User: The target is the transcriptional activator HlyU from Spiribacter.

Target sequence: MIIRFLRSMMGRNGGGNPPAVVAETTYQGYTITATPSEDPGGWRVRGQISTTADGSAQSTTFVRADVYGSQEVAAEMTLAKARRLIDEQGSGLFQSPH

Starting nanobody, numbered sequentially: DVQLVESGGGLVQPGGSLRLSCAYSGSGYRVYYLDWYRQAPGKERELVAGINVGSTNYADSTNYADSVKGRFTISRDSAKNTVYLQMNSLKPEDTAVYYCNAIARRGGTWYDYWGQGTQVTVSS

Structure prediction before any mutation:
Amino acid sequence: MIIRFLRSMMGRNGGGNPPAVVAETTYQGYTITATPSEDPGGWRVRGQISTTADGSAQSTTFVRADVYGSQEVAAEMTLAKARRLIDEQGSGLFQSPH
Amino acid sequence: DVQLVESGGGLVQPGGSLRLSCAYSGSGYRVYYLDWYRQAPGKERELVAGINVGSTNYADSTNYADSVKGRFTISRDSAKNTVYLQMNSLKPEDTAVYYCNAIARRGGTWYDYWGQGTQVTVSS
């Protein structure tokens, strides 16, 4: 597994822009993109899991309650939580919610 | 929001057993996975066990931290929306606040929710 940490100014709150990509990796054929968001108590775990399997792009967002004091730590935790979500749900990640 | 209520904690002697419960509820959400975490004083919260509760047609998928394998068993009662953690052969190092964490989905986004925790103390 290769983890890429990206420098970004877009992760700062206040402009209405989407949260910046801070890190990304691939895991079992999925792409994980860490976009932690700045909350009043720190950086919230937030990211996207995507794939192009089955000939079409599929993507889902996850947001965790976990908040960390460092954007970089939040990004690392985002990647870890995403890998676990992939292990738990597999292709079910992209099924419509009921 | 999903609401989680842990119960079953208490004081027990080494070698004893406890059964923790986590009841989950929430309108408009479906819970797919439930984890037990624990946090001892001065330590980081750590994963203990997890169970897939979203399956309707298969045996539940479970996982365990190495430190509890063979001693702890996670299970569920789907009729009651409750997950259990059976803790046997308890050791002083199992002393911690135990939290449940539910993985749920709403509007195409995956969220999680935490309970308030229940104290487990293993002491002679």
């Amino acid at each position: 597994m290769i983890i890429r940490f990206l420098r970004s100014m877009m992760g700062r709150n206040g402009g209405g822009n989407p949260p910046a990509v801070v890190a990304e990796t691939t895991y079992q054929g999925y792409t994980i993109t860490a976009t932690p968001s700045e909350d009043p108590g720190g950086w919230r775990v937030r990211g996207q899991i995507s794939t192009t399997a089955d000939g079409s792009a599929q993507s889902t967002t996850f947001v965790r309650a976990d908040v960390y004091g460092s954007q970089e730590v939040a990004a690392e935790m985002t990647l870890a939580k995403a890998r676990r979500l992939i292990d738990e749900q597999g292709s079910g990640l992209f099924q419509s919610p009921h | 929001d999903v609401q989680l209520v842990e119960s079953g904690g208490g004081l027990v002697q080494p070698g004893g057993s406890l059964r923790l419960s986590c009841a989950y509820s929430g309108s408009g959400y479906r819970v797919y996975y439930l984890d037990w975490y624990r946090q001892a004083p001065g330590k980081e919260r750590e994963l203990v066990a997890g169970i897939n509760v979203g399956s309707t047609n298969y045996a539940d998928s479970t996982n365990y931290a190495d430190s509890v394998k063979g001693r702890f068993t996670i299970s569920r009662d789907s009729a009651k929306n409750t997950v259990y953690l059976q803790m046997n052969s308890l050791k002083p190092e199992d002393t911690a606040v135990y939290y449940c964490n539910a993985i749920a989905r709403r509007g195409g986004t995956w969220y999680d929710y935490w309970g308030q925790g229940t104290q487990v103390t293993v002491s002679s």

Expert: All structures and changes in binding described here are computed predictions, unconfirmed by measurement.

User: What does the nanobody mutation T109S do in the first trial?

Expert: It is predicted to destabilize the complex greatly. In CDR3, T109 packs against the target's strand residue T61, whereas the serine variant has no reliable pose. Serine keeps the hydroxyl but lacks the methyl, so branching or nonpolar bulk may matter here.

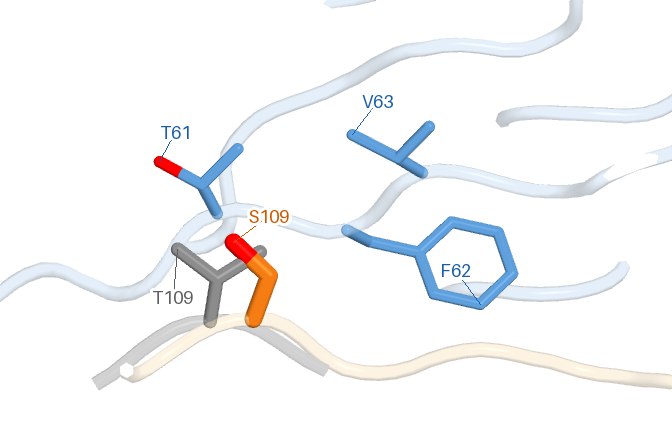
T109S near target T61, F62 and V63, with the old side chain gray, the new one orange and the target blue. Each close-up shows one of several predicted models, with close polar atoms joined by dashes; some don't hold up in repeat predictions, and the text doesn't count them.

User: What about W110Y next door?

Expert: Predicted affinity is far lower. W110 nestles against target T60, F62, L85, Q89 and L93, hydrogen-bonds to T60 and the L93 backbone, and pairs backbones with T61 and V63. No convincing pose emerges with tyrosine, whose smaller ring probably cannot fill this largely hydrophobic site.

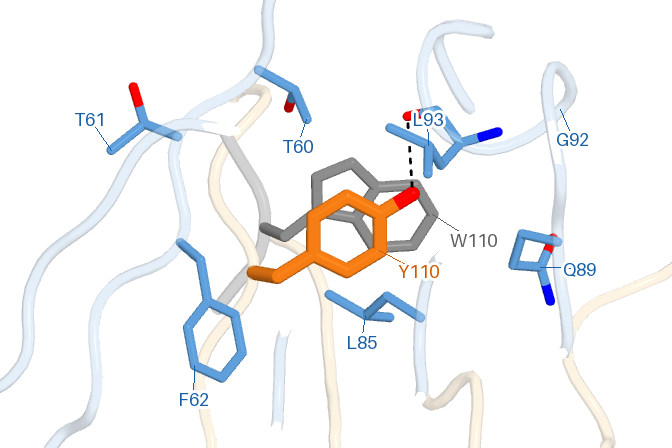
W110Y amid target T60, F62, L85 and L93.

User: And G50Q/W110Q/D112Y?

Expert: The trio is predicted to destabilize the complex, leaving the pose uncertain. It removes the tryptophan and D112's salt bridge to target R64, and enlarges a CDR2 glycine that grazes target R84. Any of these could contribute.

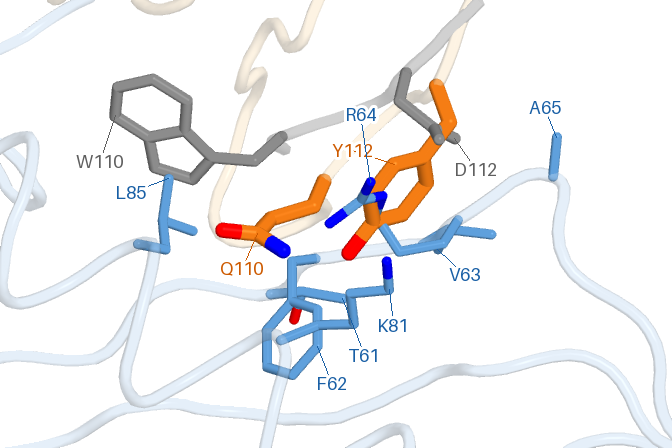
W110Q and D112Y overlaid on the baseline pose, near target F62, R64 and L85.

User: How does Y33R/D35H/I103S fare?

Expert: Predicted affinity drops sharply, and no dependable pose is found. In the baseline's CDR1, Y33 rests on the target's helix residue E88 and D35 forms a salt bridge with R84, while I103 in CDR3 brushes R64, L85 and E88. Losing the charge on D35 is a plausible cause, but it is not isolated.

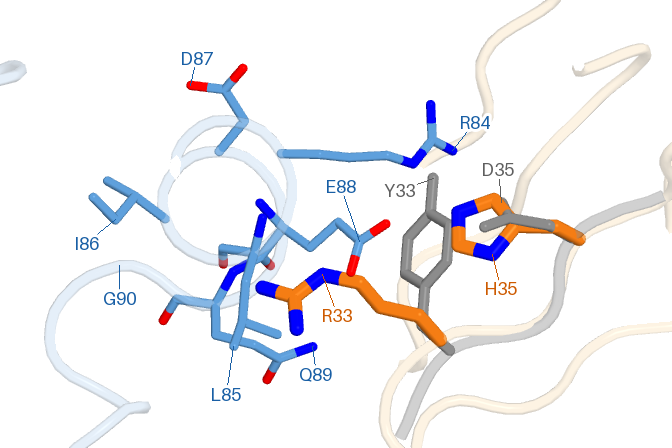
Y33R and D35H overlaid on the baseline pose, near target R84 and E88.

User: What happens with Y33F/N52D?

Expert: The pair is predicted to destabilize the complex severely, with no clear docking. N52 in CDR2 hydrogen-bonds to the backbone of target E88. Aspartate cannot donate that bond and brings negative charge near a glutamate, though the hydroxyl lost at 33 may also count.

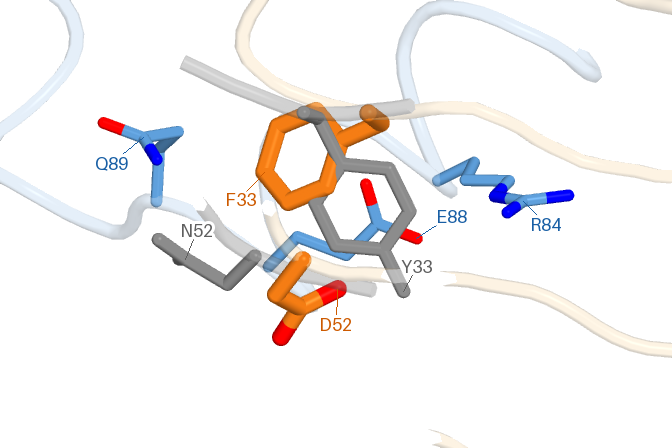
Y33F and N52D beside target R84, E88 and Q89.

User: And the same pair in Y33F/N52D/Y111G?

Expert: Again predicted affinity is far below the baseline, without a settled pose. Glycine removes the ring that Y111 lays against target V63, but the pair already fares badly, so this says little about position 111.

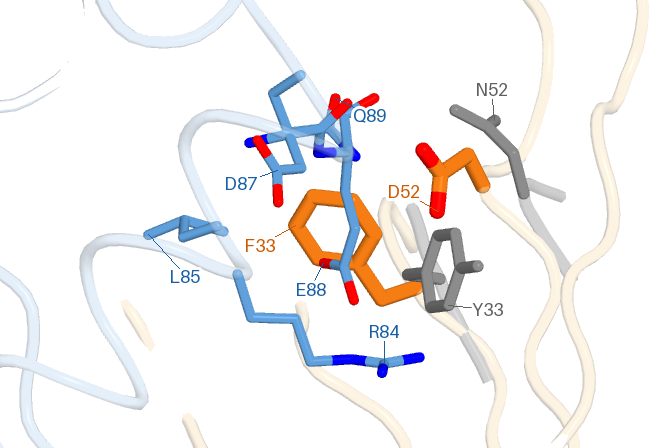
N52D and Y33F overlaid on the baseline pose, near target R84, E88 and Q89.

User: What does Y32N do?

Expert: It is predicted to destabilize the complex. Y32 in CDR1 packs against target Q89, which the shorter asparagine only skims. The nanobody's R105 gains a hydrogen bond to target T60 and packing on F94, apparently without compensating.

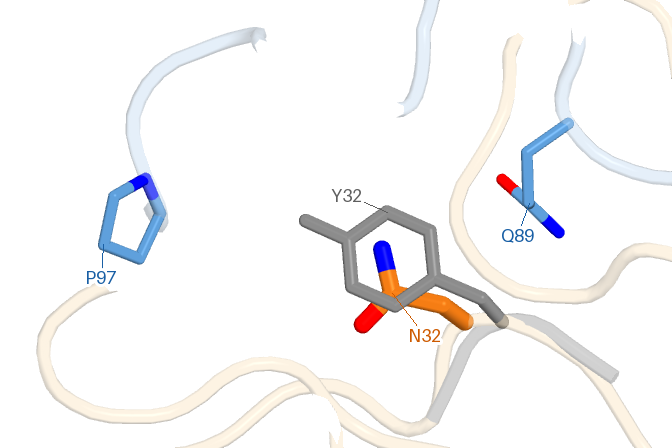
Y32N near target Q89 and P97.

User: How about R105F?

Expert: Predicted affinity is much lower. R105 in CDR3 hydrogen-bonds to the backbone of target L93 and Q95 and lies against P97. Phenylalanine has no side-chain donors, which may explain why the variant finds no credible pose.

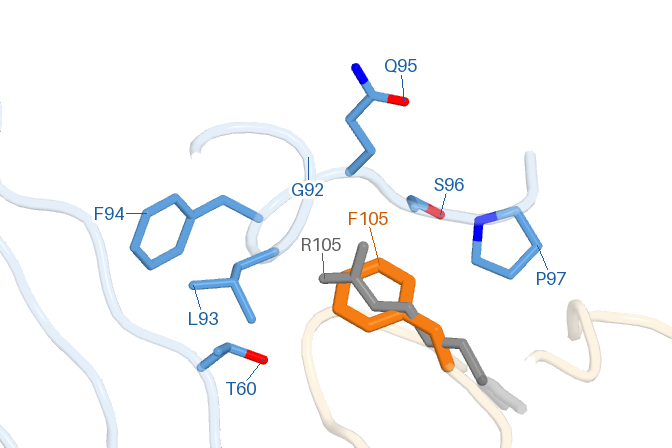
R105F near target L93, Q95 and P97.

User: What comes of D35V/W110Q?

Expert: A large destabilization is predicted, and the pose is unresolved. Valine cannot form a salt bridge with target R84, and glutamine offers little to the hydrophobic F62, L85 and L93. The two effects cannot be separated.

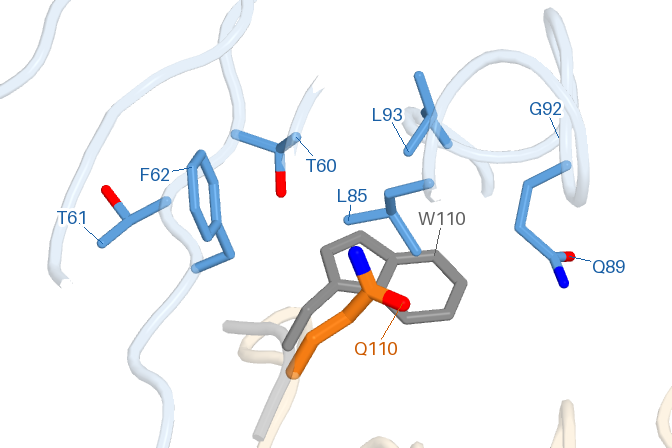
W110Q overlaid on the baseline pose, amid target F62, L85 and L93.

User: And R105F/Y111L/D112E?

Expert: Predicted affinity falls steeply, with no trustworthy pose. R105F does as much alone, so the trial cannot tell us about a leucine against target V63 or a longer acid facing R64.

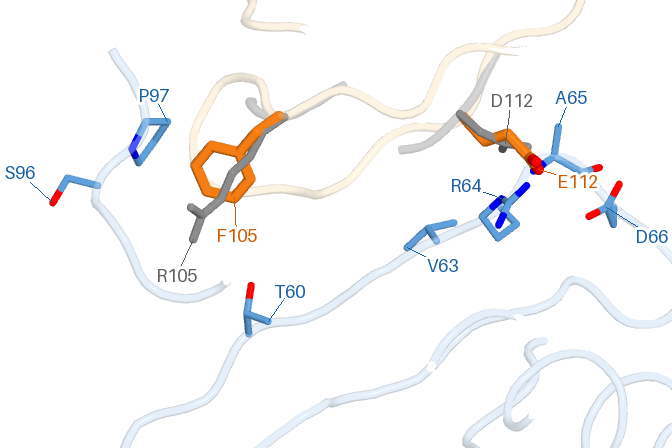
R105F and D112E overlaid on the baseline pose, near target R64, D66 and P97.

User: What does Y33N/N101Q/W110H give?

Expert: Predicted affinity is lower. H110 keeps the backbone pairing and the contacts with target T60 and F62, but loses packing on L85 and Q89 and the hydrogen bond to L93. Q101 lacks N101's hydrogen bond to target R64, and framework Y37 lets go of target K81. Gains such as a hydrogen bond from N33 to target E88 seem insufficient.

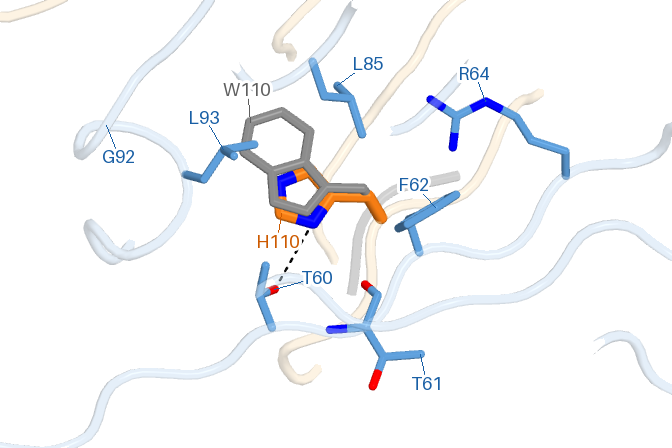
W110H amid target T60, F62, L85 and L93.

User: What about R105M?

Expert: This is predicted to destabilize the complex strongly, and no firm pose results. Methionine is long and flexible but, like phenylalanine, cannot donate hydrogen bonds to the backbone of target L93 and Q95. Arginine's polar tip therefore seems important.

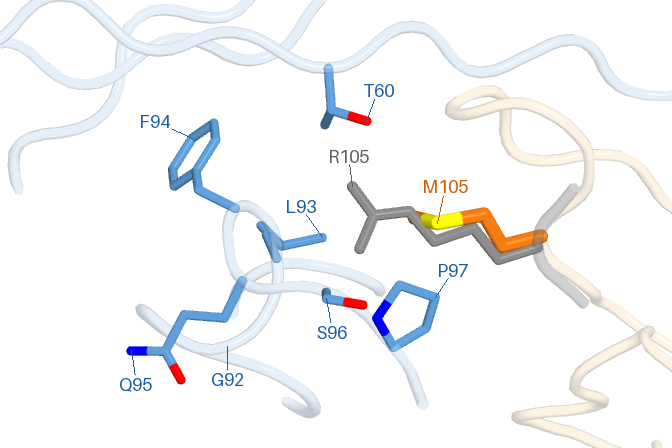
R105M near target L93, Q95 and P97.

User: And I103S/G107V?

Expert: Predicted affinity is far lower, with the docking left unclear. I103 only brushes target R64, L85 and E88, and G107 only grazes P97, so contacts explain little. The mutations may disturb the shape of CDR3.

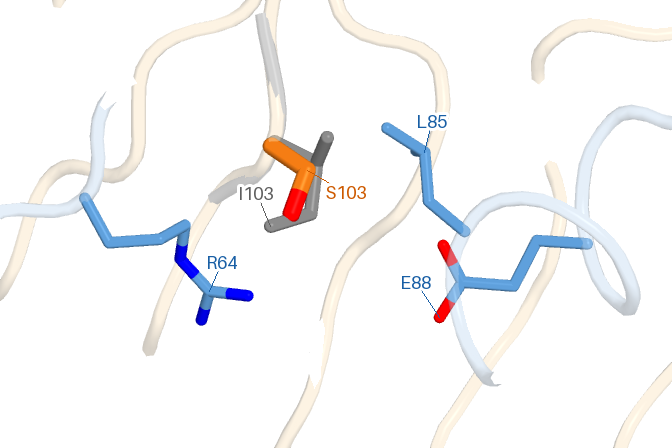
I103S overlaid on the baseline pose, near target R64, L85 and E88.

User: What does Y33H do?

Expert: It is predicted to stabilize the complex, and becomes part of the baseline. Histidine keeps tyrosine's packing on target E88 and adds a hydrogen bond to it. A compact polar ring appears to suit this exposed charge.

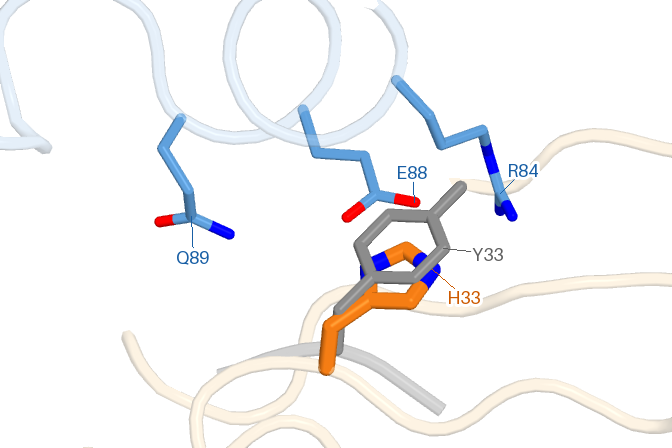
Y33H beside target R84, E88 and Q89.

User: How does Y58R/Y111L fare on that baseline?

Expert: Predicted affinity is higher, so both mutations carry forward. Neither residue at 58, in CDR2, touches the target consistently here, and L111 has less contact with target V63 than tyrosine does. The contacts do not explain the gain.

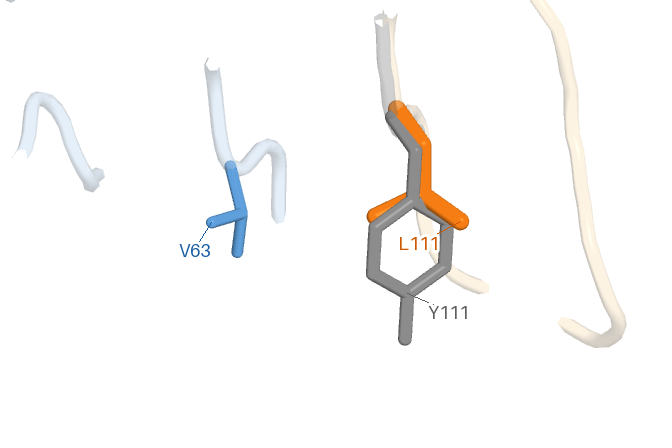
Y111L next to target V63.

User: What about H33S?

Expert: Predicted affinity is much lower. In this baseline, H33 packs on target E88 and hydrogen-bonds to both E88 and R84, whereas serine scarcely reaches E88. Polarity without reach seems inadequate.

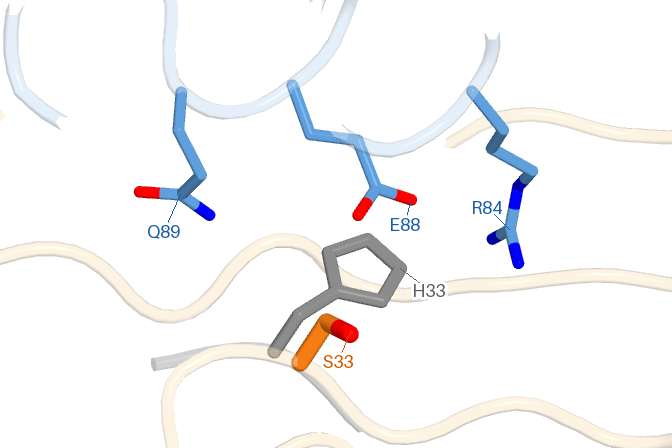
H33S beside target R84, E88 and Q89.

User: And Y32E/H33R/T109I?

Expert: Together they are predicted to stabilize the complex, making a new baseline. R33 packs on target E88 and forms a salt bridge with it, despite lying near the positive R84. I109, branched like threonine, keeps the packing on target T61, while E32 only skims Q89. The salt bridge may help, but no mutation can be credited alone. Arginine at 33 also appears in the poorly faring Y33R/D35H/I103S, so its partners probably matter.

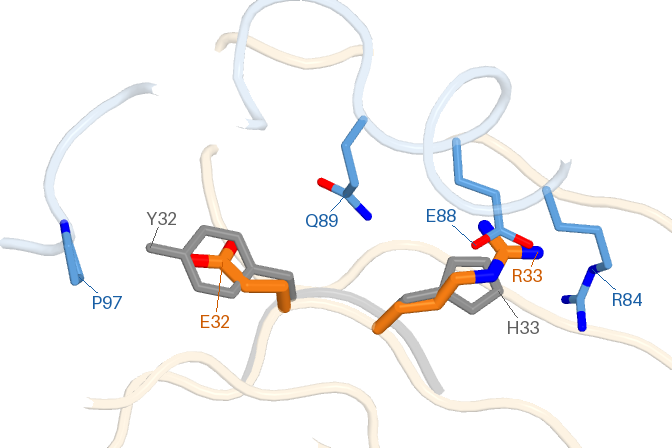
H33R and Y32E near target R84, E88 and Q89.

User: What does N101T/G108S/D112R do?

Expert: It is predicted to destabilize the complex heavily, with no reliable pose. N101 and D112 both engage target R64, and arginine at 112 would replace attraction with repulsion. G108, whose backbone hydrogen-bonds to target T60, also gains a side chain, so the cause may be shared.

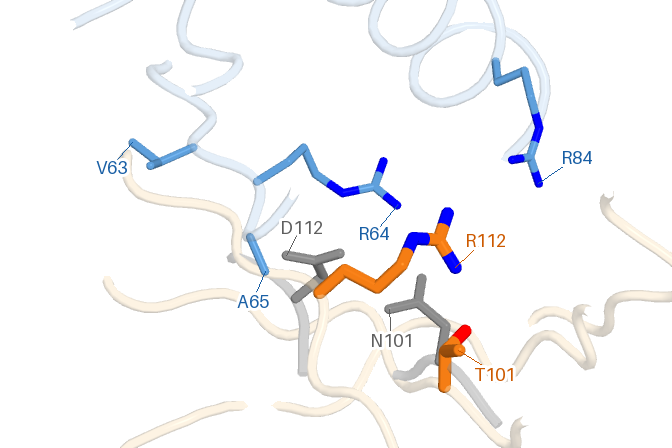
D112R and N101T overlaid on the baseline pose, near target V63, R64 and A65.

User: Which design is best overall, and what does this target want from a binder?

Expert: The best carries Y32E/Y33R/Y58R/T109I/Y111L relative to the start. Its predicted affinity is far higher, with moderate confidence in the modelled interface.

Its sequence is: DVQLVESGGGLVQPGGSLRLSCAYSGSGYRVERLDWYRQAPGKERELVAGINVGSTNRADSTNYADSVKGRFTISRDSAKNTVYLQMNSLKPEDTAVYYCNAIARRGGIWLDYWGQGTQVTVSS

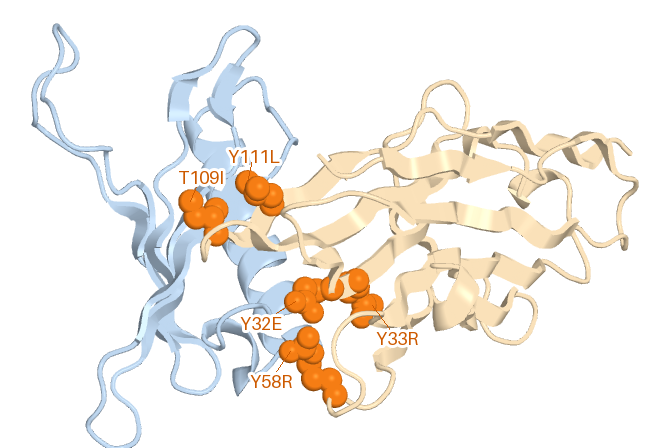
The whole final complex, target pale blue and nanobody pale orange, with side chains that differ from the start as orange spheres.

The predictions favor a CDR3 that runs along the target's strand from T60 to R64. That means tryptophan at 110 against F62, L85 and L93, a branched threonine or isoleucine at 109 against T61, and arginine at 105 to hydrogen-bond to the backbone around Q95. They also favor keeping N101 and the acidic D112 facing target R64, although these change only in combinations.

On the target's helix, the predictions favor histidine or, in the final combination, arginine at 33 to both pack on and bond with E88. The best design keeps D35 and Y37 engaging target R84 and N52 bonding to the E88 backbone, and its R58 packs on target Q89.

The predictions disfavor smaller residues at 110, nonpolar ones at 105, serine at 33 or 109, and Y32N on its own. Combinations that remove the acids at 35 or 112, put an acid at 52, or shrink I103 are also best avoided.